Scientist: What surface does this nanobody cover on its target, an XRE family transcriptional regulator from Bacteroidales?

Colleague: A largely helical face, along with the N-terminus and a loop between helices. The structures and outcomes here come from a structural model, so they are plausible but untested predictions.

Scientist: The target sequence is MKFCDYIRQHRESLGLAQKELAEVLSVDVPMYSRYERGQRPLKEEHIPILASKLKVDCGELRKMWIADKVLSVVNEEEDASDILNIVAENINDGKKSDYGN

The starting nanobody, our first working design, is EVQLAESGGGLVEPGGSLRLSCAASGRTSSIFFSGWGRQAPGKQRELVATISSRGTANYVDSVKGRFTISRDNAKNTVYLQMNSLKPEDTAVYYCNAPYLSSSFHFALSWGQGTQVTVSS

Co-folded model of the target and the binder:
């Protein structure tokens, strides 16, 4: 499933209507429905508001949101795992030393 | 992928306590966070609590102050300490965890559930 599907499931498990989420995000219901259906990407400023309303730690929800974006770029790649491992290794090496690529 | 197994349910009198356990196995390093939900007869499943990888907890209002979610990272286990139990807490309790699958899709794992019954 996509990040938007997870958001929908969480909202439903709290018994919240789409209108209640639309109100806290300051959008109309049709626009919020597009976010939940994956027809429009959520914005960075939406994530803390959603986390508070949905009873999820903001840092964890942001991590999922970012992961969803990364996966949409690499999901169809045959070498997706190798690509992600190279990226992860270079992030870790940068934290330990001034190792260049 | 990720498998979850709940335990610790049972029959308890009003005002009593139970501690639920949720053991995770499989790709546990891919879990984003963990939570507990519950489903009473004839009702939809509802969220009860979530806990971040760092131990930050969130609760729904109906259990706040009575329930405590916690984790033991060494055991890959999440707990729900339930105090001051009421008959309305009667439900099958499920643990859940959103995670990243080996095929690079989000997945949501739920356990099989453990029954909690609160009655006199």

Numbering each chain sequentially, what touches what?

Colleague: The binder's CDR3 residue Phe106 lies against target Met1, Lys2, Phe3, Met64, Ala67 and Asp68, with a backbone hydrogen bond to Met1. Its CDR1 phenylalanines also reach Met64, CDR2 covers target Lys55, Asp57 and Glu60, and framework Leu47 meets target His10, Ser13 and Leu14.

Scientist: Will S53N/L100Y/F106V/L108Y let the binder engage the target more strongly?

Colleague: No, far less strongly, by prediction. Binder Ser53 normally hydrogen-bonds to target Glu60, and Leu100 rests on target Leu71. The mutant has no reliable pose, but valine may be too small to replace the Phe106 ring.

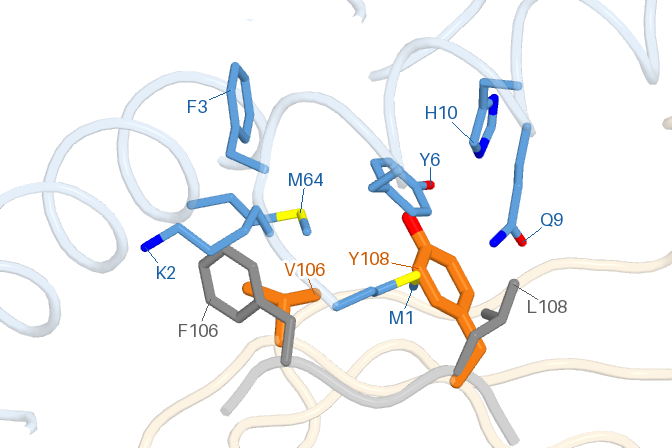
F106V and L108Y overlaid on the earlier pose near target Met1, Phe3 and Tyr6, with old side chains gray, new ones orange and target residues blue. The close-ups each come from a single predicted structure, whose polar contacts are dashed; the description keeps to bonds found in a majority of the models.

Scientist: Could F33W/S103Y/L108R give the binder a tighter hold?

Colleague: No, a much looser hold is predicted, with no settled placement. Binder Phe33 fits among target Tyr6, Val56, Glu60 and Met64, where tryptophan may be too bulky. The other two positions have little or no contact to lose.

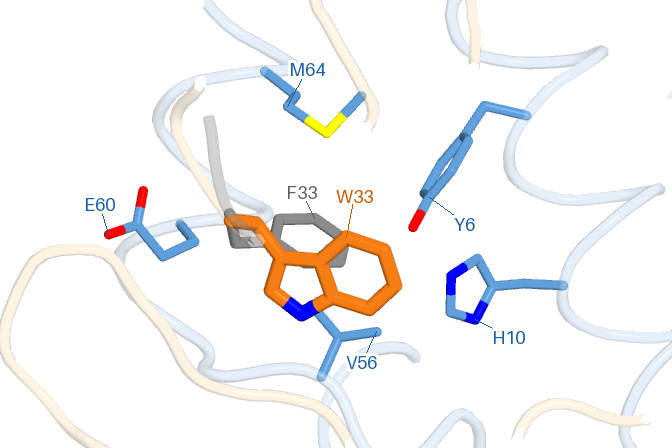
F33W superimposed on the earlier pose, with target Tyr6, Val56, Glu60 and Met64.

Scientist: What is the expected binding outcome of L100M/F104R/F106G/L108I?

Colleague: Probably greatly diminished binding. Binder Leu100 and Phe104 both cover target Leu71. The new arrangement is uncertain, but putting a charge there while deleting the Phe106 side chain plausibly strips CDR3 of hydrophobic support.

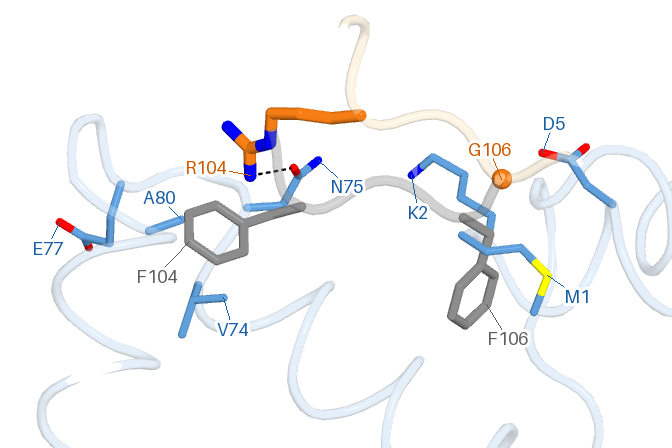
F106G and F104R, with target Met1, Lys2, Val74 and Glu77.

Scientist: Verdict on S53G/L100M/F106Y?

Colleague: Detrimental in the model, though less severely, and the pose is again doubtful. Glycine lacks the hydroxyl that binder Ser53 offers target Glu60. Tyrosine preserves the ring at 106 but adds a polar group near target Met64 and Ala67. Either could contribute, as could Met100.

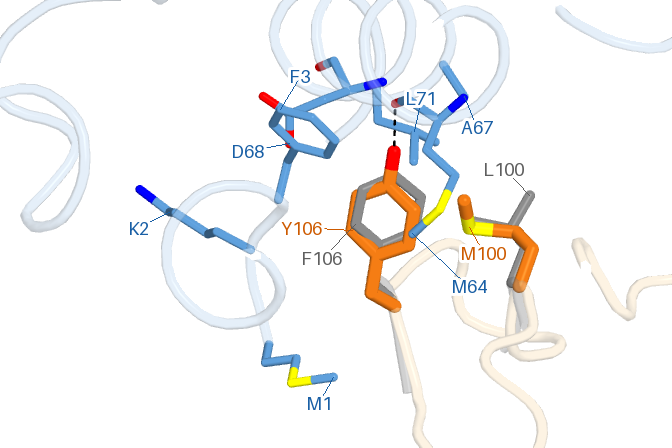
F106Y and L100M beside target Met1, Phe3, Met64 and Leu71.

Scientist: Will F106W/A107P/L108F strengthen engagement?

Colleague: No, it is predicted to be much weaker, without a dependable pose. Binder Ala107 and Leu108 only graze the target. Tryptophan could crowd the Phe106 site, and proline could distort the backbone next to the hydrogen bond with target Met1.

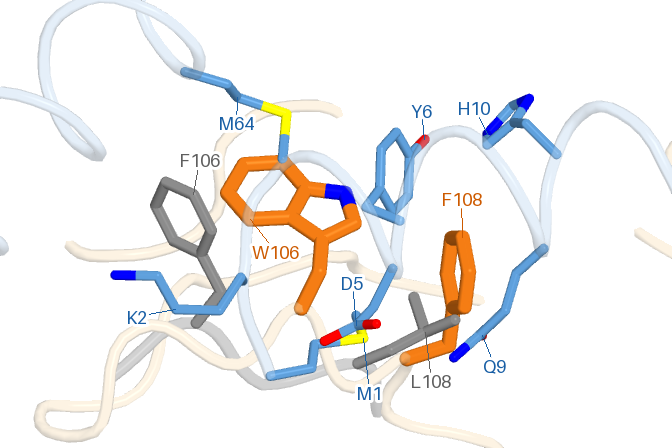
F106W and L108F placed on the earlier pose near target Met1, Tyr6 and Gln9.

Scientist: Could F32K/F104M/F106Y tighten the hold?

Colleague: No, the computed hold is far looser and the orientation unresolved. Binder Phe32 lies against target Lys63, Met64 and Ala67, so lysine would trade a nonpolar ring for a positive charge near another. The ring on target Leu71 goes too.

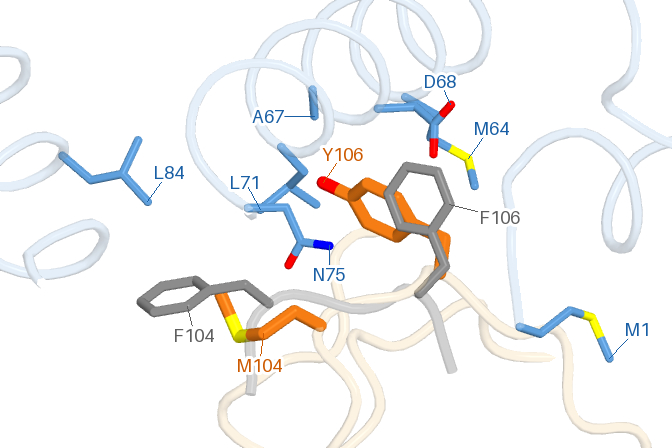
F106Y and F104M, with target Met64, Ala67, Asp68 and Leu71.

Scientist: What do you expect from F32Q/R54E/F106T/L108F?

Colleague: Probably much poorer binding, with no trustworthy pose. Both binder rings flanking target Met64 and Ala67 become polar side chains, which likely suit that patch badly. Binder Arg54 only brushes target Glu60, so its part is unclear.

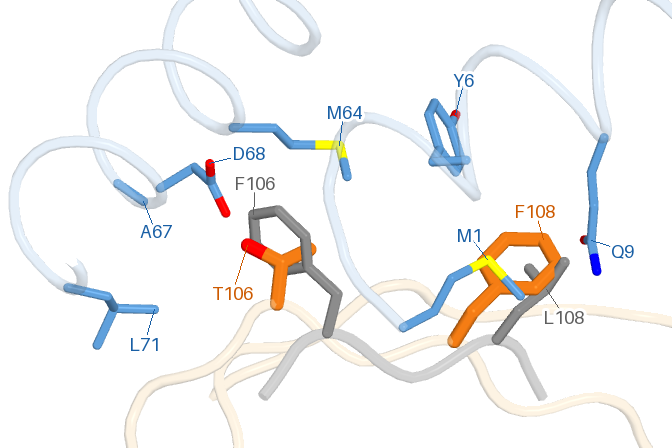
F106T and L108F near target Met1, Tyr6, Met64 and Ala67.

Scientist: Verdict on T56V/N58F/H105S?

Colleague: Beneficial, by prediction, so this becomes the working design. Binder Asn58 packed only against target Lys55, whereas Phe58 spreads across target Lys55, Val56 and Asp57. The binder's Val56 and Ser105 remain marginal, like the residues they replace. The ring's broader coverage is the likeliest explanation, though it isn't tested alone.

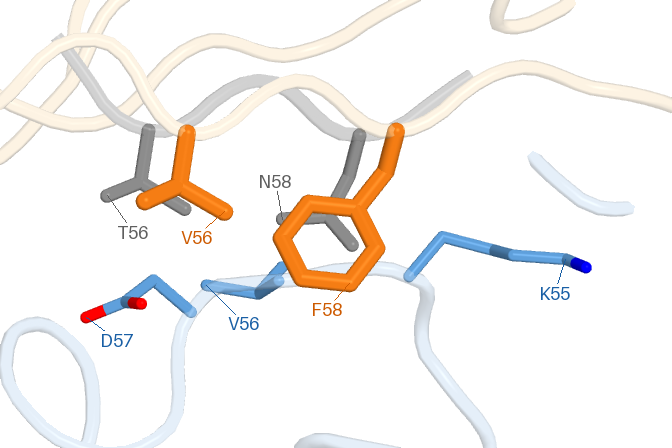
N58F and T56V against target Lys55, Val56 and Asp57.

Scientist: Will F58Y/F104L/F106R make it engage more strongly?

Colleague: No, much less strongly in the model, which cannot place it with confidence. Arginine would bring charge into the largely nonpolar Phe106 site, and leucine offers less surface than Phe104 to target Leu71 and Ser81. The added hydroxyl at binder position 58 can't be judged separately.

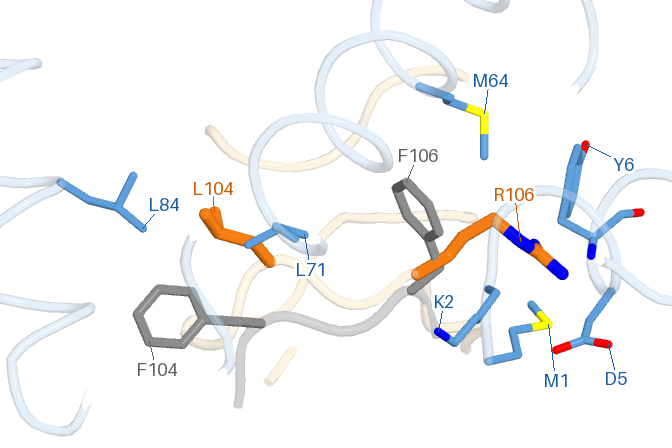
F106R and F104L overlaid on the earlier pose, with target Met1, Met64 and Leu71.

Scientist: Could T50N/F58Y/L100P give a tighter hold?

Colleague: No, a far looser one is expected, with no clear docking position. Binder Thr50 hydrogen-bonds to the backbone of target Lys55, and asparagine may not reproduce that geometry. Proline might also bend CDR3 away from target Leu71. Tyr58 again arrives with other suspects.

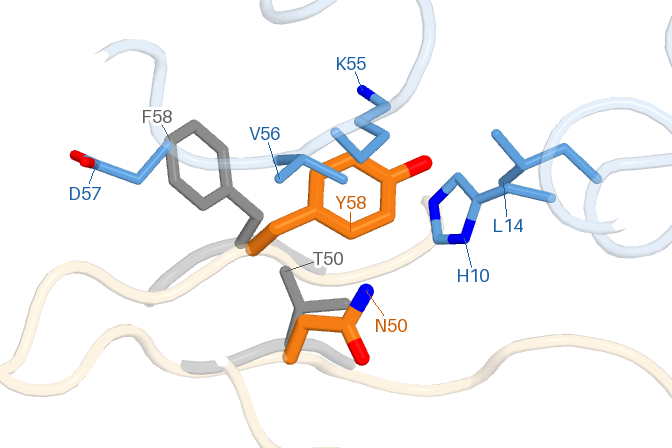
F58Y and T50N superimposed on the earlier pose near target Lys55, Val56 and Asp57.

Scientist: What is the expected outcome of R54E/Y59D/P98I/F104W?

Colleague: Probably greatly improved binding, and all four substitutions join the working design. Binder Trp104 keeps the contact with target Leu71, reaches Leu84 and hydrogen-bonds to Ser81, as suits a large ring with an NH donor. Ile98 adds target Met1 to the Tyr6 and Met64 that proline touched. Glu54 forms a salt bridge with target Lys63, though near the like-charged Glu60, while Asp59 only skims target Lys55.

Scientist: Does anything else shift?

Colleague: The binder's CDR1 rings gain contacts, and its Lys64 no longer sits close to target Lys55. Its Leu47 loses target His10, and Ser53 loses its backbone bond to target Glu60. The gains seem to outweigh those losses, but no single substitution can take the credit.

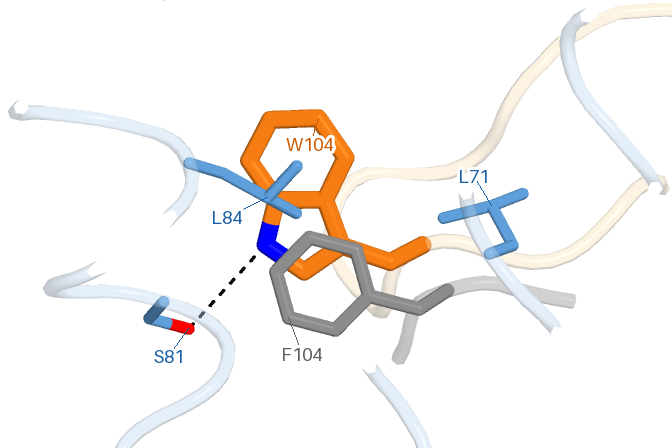
F104W beside target Leu71, Ser81 and Leu84.

Scientist: Verdict on F33I/S52G/A107V?

Colleague: Predicted to be beneficial, and it is carried forward. Binder Ile33 keeps target Val56 and Glu60 but gives up Asp57, Leu61 and Met64. Gly52 has less contact with target Asp57 and Glu60 than serine did, and Val107 has no steady partner. Binder Glu54 loses both its salt bridge and its closeness to target Glu60. Less crowding or repulsion might help, but the contacts don't really explain the gain.

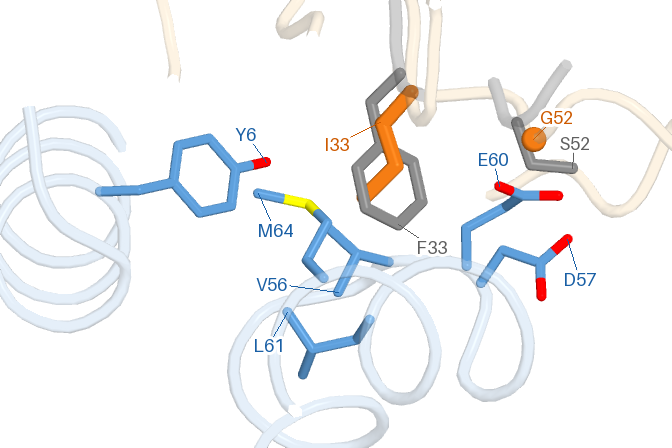
F33I and S52G, with target Val56, Asp57, Glu60 and Met64.

Scientist: Will S53W/I98Y/L108K strengthen engagement?

Colleague: No, the prediction is far weaker binding and an uncertain pose. Tryptophan removes the binder's Ser53 hydroxyl from target Glu60, tyrosine may overfill the Ile98 site against target Tyr6 and Met64, and lysine puts a charge where Leu108 now meets target Met1.

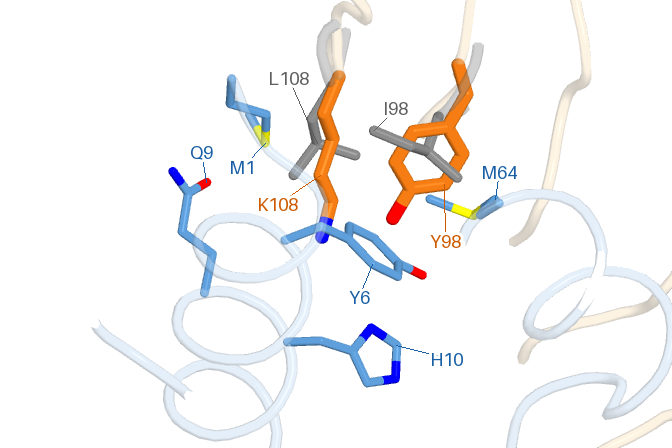
I98Y and L108K placed on the earlier pose near target Met1, Tyr6 and Met64.

Scientist: Could F32L/T50V/V56T/I98L tighten the hold?

Colleague: No, the modelled hold is much looser, with no convincing placement. These look conservative, yet valine cannot make binder Thr50's hydrogen bond to the target Lys55 backbone. The leucines also change the shapes presented to target Met64, so polarity and fit may both matter.

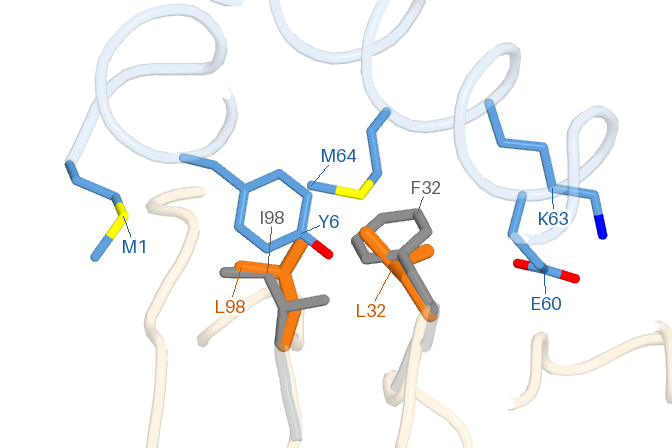
F32L and I98L overlaid on the earlier pose, with target Tyr6, Lys63 and Met64.

Scientist: What is the expected outcome of I33G/F58V/S105Q?

Colleague: Probably sharply diminished binding. Binder Gly33 loses the contacts with target Val56 and Glu60. Val58 still reaches target Lys55 and Val56, with a smaller side chain, and Gln105 stays peripheral. Binder Leu47 lets go of target Ser13, and Thr50 of target Val56. The Glu54 salt bridge to target Lys63 returns, but apparently cannot offset the thinner packing.

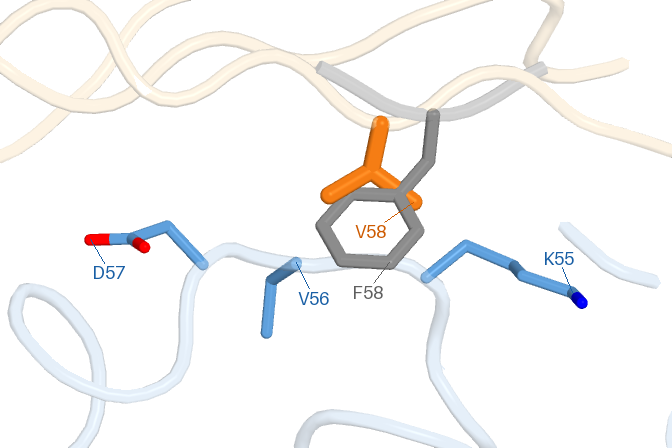
F58V against target Lys55, Val56 and Asp57.

Scientist: Verdict on S53Y/V56T/I98F/L108G?

Colleague: Strongly detrimental, as computed. Binder Tyr53 loses the hydrogen bond to target Glu60, Phe98 keeps target Tyr6 but not Met64, and Gly108 hardly reaches target Met1. Binder Ile33 and Thr50 slip off target Val56, and binder Asp61 loses a salt bridge to target Lys55. New contacts, including a hydrogen bond from binder Thr56 to target Asp57, seem too little compensation.

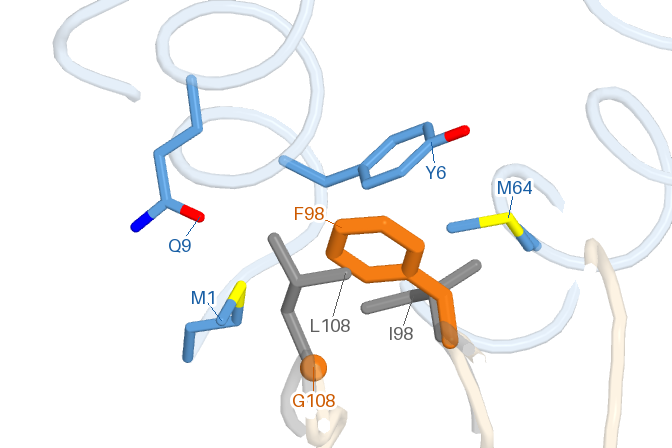
I98F and L108G near target Met1, Tyr6 and Met64.

Scientist: Will F32Y/T50G/D59Y/I98F let it engage more strongly?

Colleague: No, far less strongly by prediction, and its position is unreliable. Glycine removes binder Thr50's hydrogen bond and its packing on target Val56. An aromatic at binder position 98 once more accompanies a loss, suggesting a poor fit, though it never appears alone.

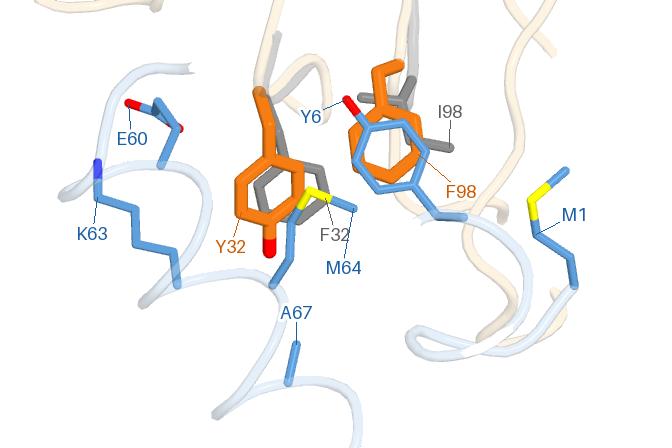
F32Y and I98F superimposed on the earlier pose, with target Tyr6, Lys63 and Met64.

Scientist: Could G52K/D59E/W104P give a tighter hold?

Colleague: No, a much looser hold is expected, without a well-defined pose. Proline can supply neither binder Trp104's broad surface for target Leu71 and Leu84 nor its hydrogen bond to Ser81. Lys52 might seem suited to target Asp57 and Glu60, but may lack room.

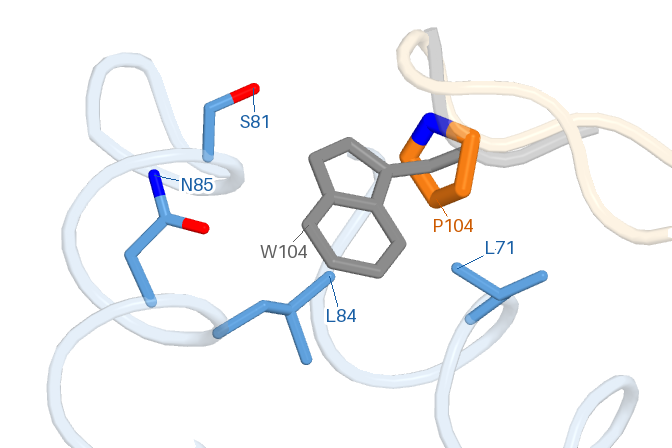
W104P placed on the earlier pose beside target Leu71, Ser81 and Leu84.

Scientist: Which design comes out best overall?

Colleague: The one carrying T56V/N58F/H105S, R54E/Y59D/P98I/F104W and F33I/S52G/A107V. It has a confidently modelled interface and is predicted to bind far better than the start.

Its sequence is EVQLAESGGGLVEPGGSLRLSCAASGRTSSIFISGWGRQAPGKQRELVATIGSEGVAFDVDSVKGRFTISRDNAKNTVYLQMNSLKPEDTAVYYCNAIYLSSSWSFVLSWGQGTQVTVSS

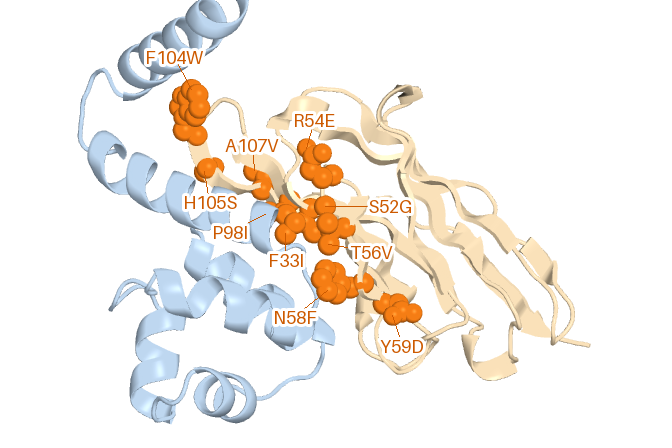
The whole final complex, with the target pale blue, the binder pale orange and side chains that differ from the start as orange spheres.

Scientist: So what does this target want from a binder?

Colleague: The predictions favor well-fitted hydrophobic side chains around target Met64: phenylalanine at binder positions 32 and 106, and isoleucine at 98. They favor tryptophan at 104 for target Leu71, Ser81 and Leu84, and Ile33 and Phe58 around target Val56. Small hydroxyl side chains suit binder positions 50 and 53, bonding to the target's Lys55 backbone and Glu60. In the framework, Leu47 covers target His10, Ser13 and Leu14, and Asp61 pairs with target Lys55.

Scientist: And what should a designer avoid?

Colleague: The predictions disfavor replacing binder Phe106 or Phe32, removing the hydroxyl at 50, swapping out Ser53, putting aromatics at 98, and shrinking 33 to glycine or 104 to proline. Every mutant combines substitutions, so these are inferences from patterns. Fit appears to matter more than bulk or an extra salt bridge.